Client: The site on this bacterial cold-shock protein mixes exposed aromatic rings with lysines and polar loops. How does an antibody cover the rings while satisfying the polar groups around them?

The target is MSKGTVKWFNNQKGYGFICDEEGNDLFVHYSGIVSEMEYKTLKEGAEVEYEVSEGDKGPQAVNVKAV

The starting Fv is VH: QVQLKESGPGLVAPSQSLSITCTVSGFSLTDAYIHWVRQPPGKGLEWLGIIDIEGVKAYDSALMSRLSISKDNSKSQVFLKMNSLQSTDTAMYYCASEQAERGKVHVYWGQGTLVTVSA VL: DVLMTQTPLSLPVSLGDQASISCRSSQILQDSNGGTYLEWYLQKPGQSPKLLIYKVSTRASGVPDRFSGSGSGTDFTLKISGVEAEDLGVYYCFQMIQLSGTFGGGTQLEIK

Consultant: It has to match each patch with suitable side chains. The structures here are modeled, so every effect on binding is a prediction, not a measurement. Numbering is sequential along each chain.

Client: What does light-chain Asp31Gln do in CDR-L1?

Consultant: It scores below the starting design. Gln keeps Asp's hydrogen bond to the target's Asn11 backbone and adds one to Asn10. Nearby, light-chain Asn33 trades its bond to target Thr41 for one to Asn11, which may offset the gain.

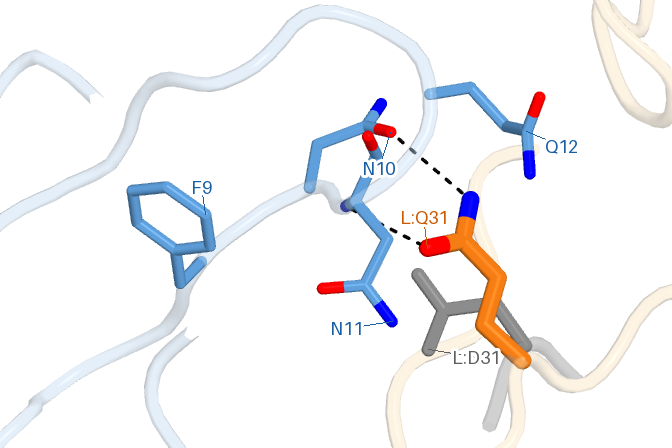
Light-chain Asp31Gln beside target Asn10 and Asn11, with the old side chain gray, the new one orange and target residues blue. Only one of the repeated predictions is pictured each time, with dashes for its possible hydrogen bonds; the text follows the consensus of the predictions, so the two can differ.

Client: And heavy-chain Asp31Leu + Ile53Thr + Lys104Tyr?

Consultant: Predicted binding is weaker. Leu31 still rests against target Lys57, and position 104 only grazes target Phe17 either way. The smaller Thr53 gives up most of Ile's packing on target His29, a plausible cost.

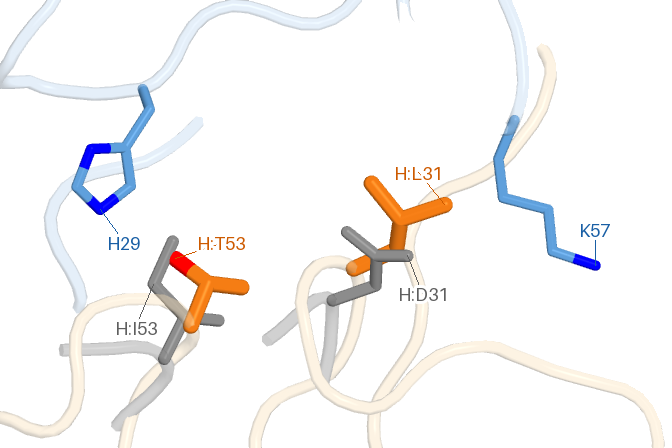
Heavy-chain Asp31Leu + Ile53Thr with target His29 and Lys57.

Client: What about light-chain Asp31Gln + Asn33Lys?

Consultant: It falls far behind in the prediction, with no reliable placement on the target. Asn33 normally hydrogen-bonds to target Thr41 and the Phe9 and Leu42 backbones. Gln31 alone costs less, suggesting that lysine cannot replace this compact amide.

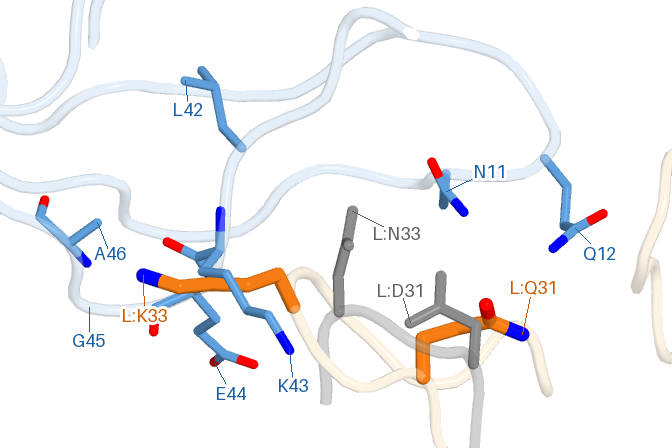
Light-chain Asp31Gln + Asn33Lys, overlaid on the earlier pose, near target Asn11, Leu42 and Lys43.

Client: How does heavy-chain Glu54Asp + light-chain Tyr37Asp fare?

Consultant: It is a poorer predicted binder. Position 54 exchanges packing on target His29 for a hydrogen bond to Tyr30. Asp37 bonds to target Asn10 and forms a salt bridge with Lys13, but these may not repay losing tyrosine's cover over Trp8.

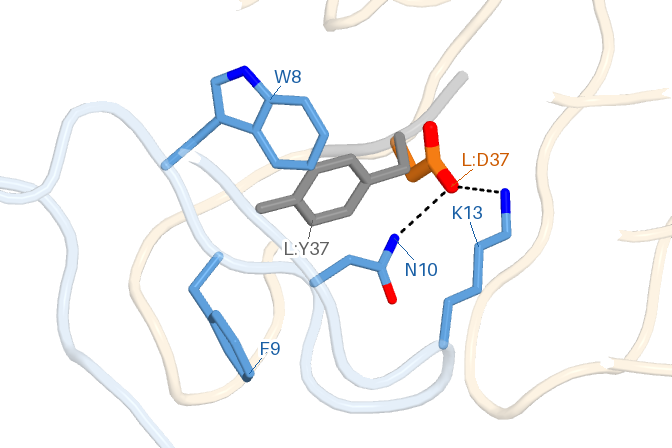
Light-chain Tyr37Asp with target Trp8, Asn10 and Lys13.

Client: Suppose we take heavy-chain Glu54Trp + light-chain Asn33His + light-chain Glu39Gln?

Consultant: Predicted binding is far weaker, and the complex is too uncertain to read. Glu54's packing on target His29 and Asn33's bonds are both at stake, while Glu39 only skims target Lys13. No single substitution can be blamed.

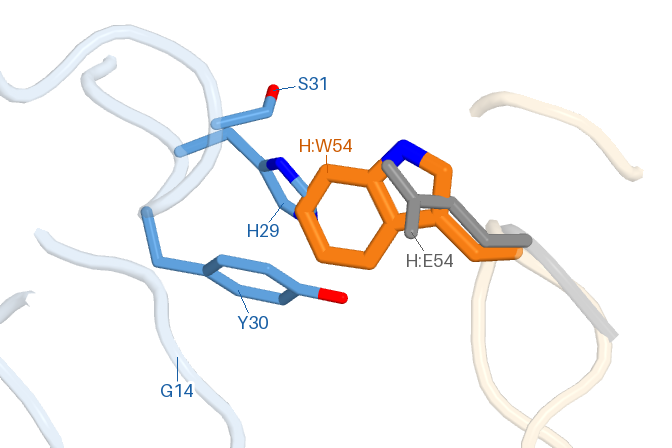
Heavy-chain Glu54Trp, overlaid on the earlier pose, near target His29, Tyr30 and Ser31.

Client: And heavy-chain Glu101Asp + light-chain Lys55Ser + light-chain Leu99Ile?

Consultant: This step scores below the current lead, still the starting design. Position 101 remains peripheral, and Ile99 meets target Gln12 as Leu did. Ser55 loses lysine's packing on target Trp8, and light-chain Tyr37 also leaves that ring, which probably matters.

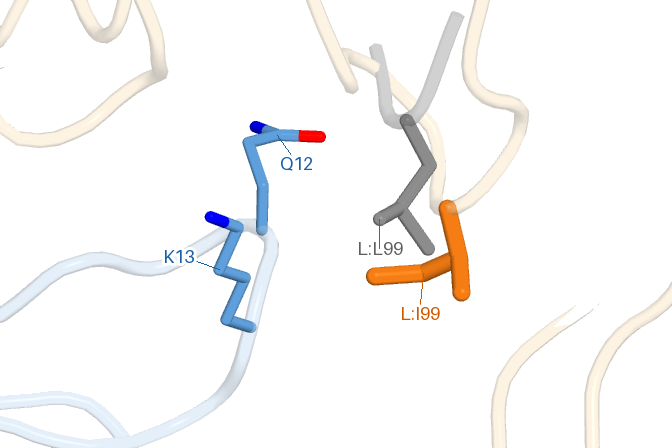
Light-chain Leu99Ile with target Gln12 and Lys13.

Client: What happens with heavy-chain Val105Trp in CDR-H3?

Consultant: It is expected to be a weaker binder. Val packs against target Trp8, whereas the indole turns to Tyr15, Phe17 and Phe27. Heavy-chain Glu98 and Ala100 lose their packing on Tyr15, so the bulk seems to displace useful contacts.

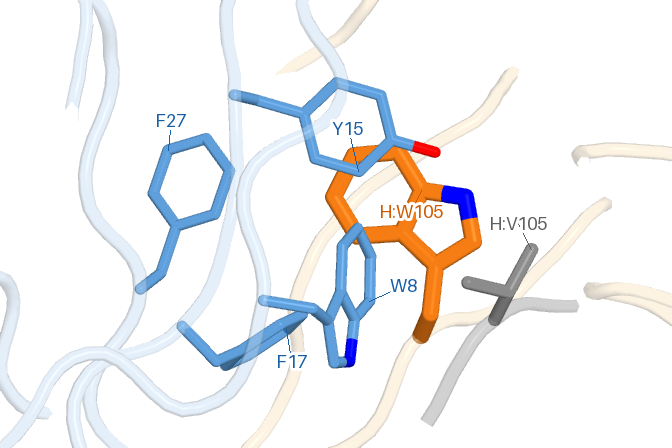
Heavy-chain Val105Trp among target Trp8, Tyr15, Phe17 and Phe27.

Client: What of heavy-chain Ala100Gly + heavy-chain Gly103Tyr + light-chain Asn33Leu?

Consultant: It scores far below the current lead, without a dependable pose. Gly100 removes the methyl that meets target Tyr15, Phe17 and Phe27, Tyr103 adds bulk near target Asp25, and Leu's side chain cannot hydrogen-bond as Asn33's does. Any could contribute.

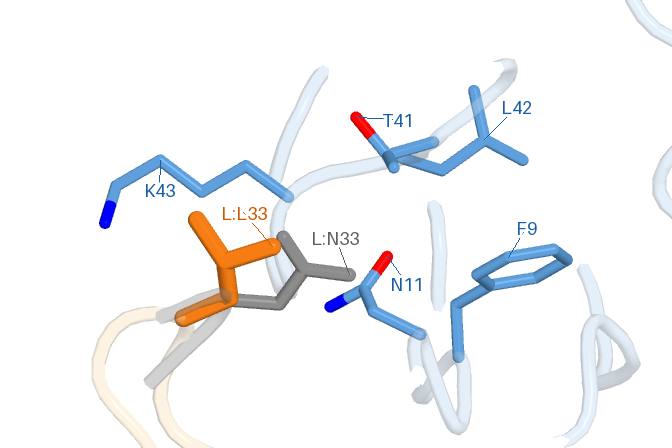
Light-chain Asn33Leu with target Phe9, Thr41 and Leu42.

Client: How about heavy-chain Tyr33Phe + Glu101Tyr?

Consultant: The pair comes out ahead in the prediction and becomes the current lead. Phe33 gives up tyrosine's contacts with target Lys13, including a backbone hydrogen bond, but keeps Tyr15 and gains His29. Tyr101 lies against target Lys57, which Glu hardly reaches. Better nonpolar contact may explain it, though the credit cannot be divided.

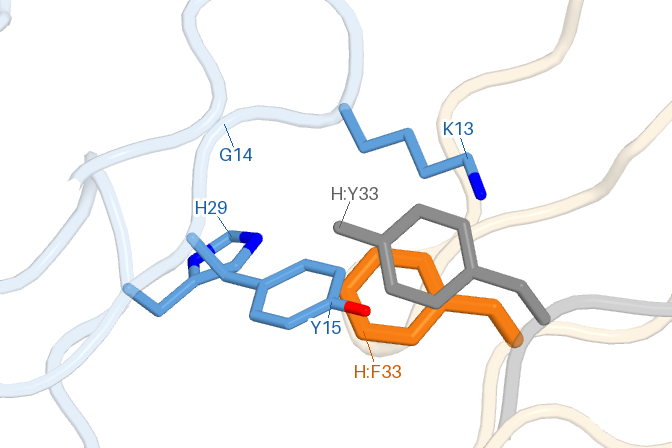
Heavy-chain Tyr33Phe with target Lys13, Tyr15 and His29.

Client: And light-chain Leu99Gly in CDR-L3?

Consultant: It is a better predicted binder and is carried forward. Leu's packing on target Gln12 gives way to hydrogen bonds from the backbones of Gly99 and light-chain Ile97. Removing the side chain apparently lets the loop offer its main chain to the glutamine.

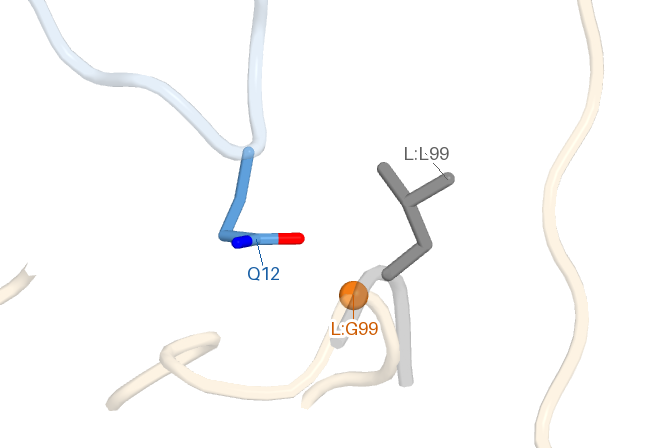
Light-chain Leu99Gly beside target Gln12.

Client: What does heavy-chain Ala100Phe + Gly103Pro give?

Consultant: It is expected to be a much weaker binder. Despite its size, Phe100 keeps only target Tyr15 and Phe27, losing Phe17. Pro103 makes as little contact as Gly. Crowding or a stiffened CDR-H3 could be responsible.

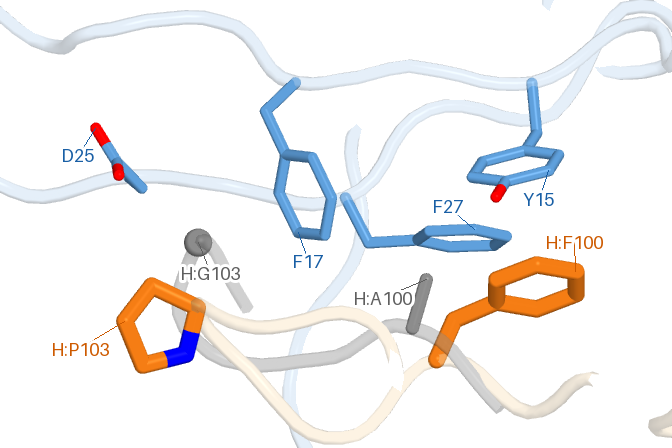
Heavy-chain Ala100Phe + Gly103Pro with target Tyr15, Phe17, Asp25 and Phe27.

Client: And heavy-chain Ile53Asn + light-chain Tyr37His + light-chain Ile97Val?

Consultant: That comes out behind in the prediction. Asn53 swaps packing on target Phe27 and His29 for a hydrogen bond to His29. His37 still covers target Trp8 but loses the bond to Phe9's backbone, and Val97 loses its backbone bond to target Gln12. The cost may be shared.

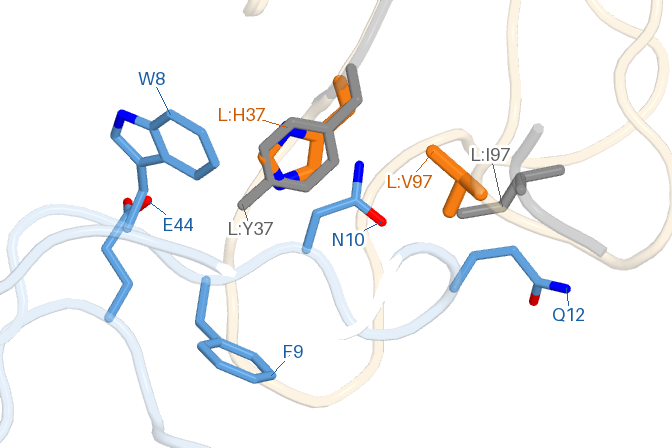
Light-chain Tyr37His + Ile97Val with target Trp8, Phe9 and Gln12.

Client: What about light-chain Asp31Lys + Tyr37Leu?

Consultant: It is a far poorer predicted binder, with no trustworthy pose. The charge reverses beside target Asn11 and the ring over target Trp8 disappears; either might unsettle CDR-L1.

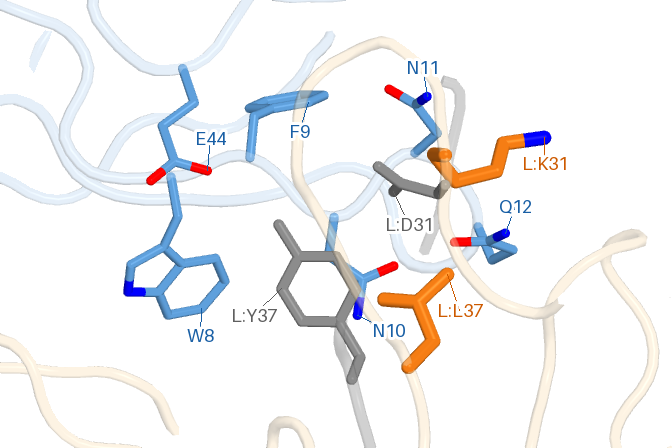
Light-chain Asp31Lys + Tyr37Leu near target Trp8, Asn10 and Asn11.

Client: And heavy-chain Asp31Ser + light-chain Asp31Gln + light-chain Tyr37Phe?

Consultant: Predicted binding is stronger, making this the current lead. Ser31 removes a negative charge near target Asp56 and packs against it. Phe37 keeps target Trp8 and Asn10 and now packs on Phe9, while Gln31 takes over the bond to Phe9's backbone from the lost hydroxyl. That handover may explain why Gln31 fits here after scoring lower alone, but no substitution is isolated.

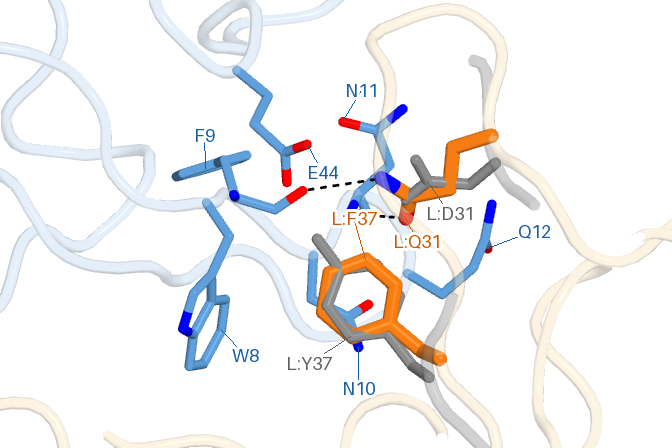
Light-chain Asp31Gln + Tyr37Phe with target Trp8, Phe9, Asn10 and Asn11.

Client: How does heavy-chain Glu54Asp + Gly103Ala compare?

Consultant: It scores below the current lead. The shorter Asp54 loses Glu's packing on target His29 and hydrogen bond to target Ser31, merely brushing Tyr30. Ala103 gains contact with target Asp25, apparently without compensating.

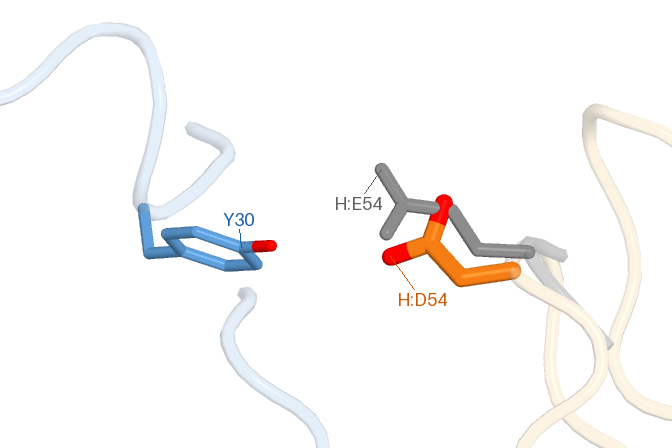
Heavy-chain Glu54Asp near target Tyr30, with the old binder overlaid on the new pose.

Client: Which design is best overall?

Consultant: The one carrying heavy-chain Asp31Ser + Tyr33Phe + Glu101Tyr and light-chain Asp31Gln + Tyr37Phe + Leu99Gly. Its modeled interface is confident, and predicted binding is far stronger than at the start.

Its sequence is VH: QVQLKESGPGLVAPSQSLSITCTVSGFSLTSAFIHWVRQPPGKGLEWLGIIDIEGVKAYDSALMSRLSISKDNSKSQVFLKMNSLQSTDTAMYYCASEQAYRGKVHVYWGQGTLVTVSA VL: DVLMTQTPLSLPVSLGDQASISCRSSQILQQSNGGTFLEWYLQKPGQSPKLLIYKVSTRASGVPDRFSGSGSGTDFTLKISGVEAEDLGVYYCFQMIQGSGTFGGGTQLEIK

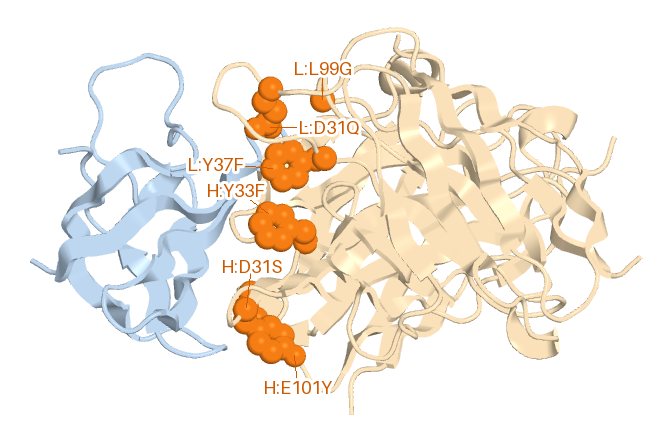
The whole final complex, with the target pale blue, the binder pale orange and side chains differing from the start as orange spheres.

Client: So what does this target want?

Consultant: The predictions favor closely fitted nonpolar cover for its rings: heavy-chain Phe33, Ile53 and little Ala100 over target Tyr15, Phe17, Phe27 and His29, with light-chain Phe37, light-chain Lys55 and heavy-chain Val105 against Trp8.

The target's polar loops suit amides at light-chain 31 and 33, and glycine at light-chain 99 beside Gln12. Heavy-chain Glu98 pairs with target Lys13, heavy-chain Glu54 reaches target Ser31, and neutral heavy-chain Ser31 and Tyr101 meet target Asp56 and Lys57.

The predictions argue against tryptophan at heavy-chain 105. More tentatively, since these changes come in combinations, they disfavor replacing light-chain Asn33, uncovering target Trp8, shrinking heavy-chain 53 or 54, and altering heavy-chain Ala100 or Gly103.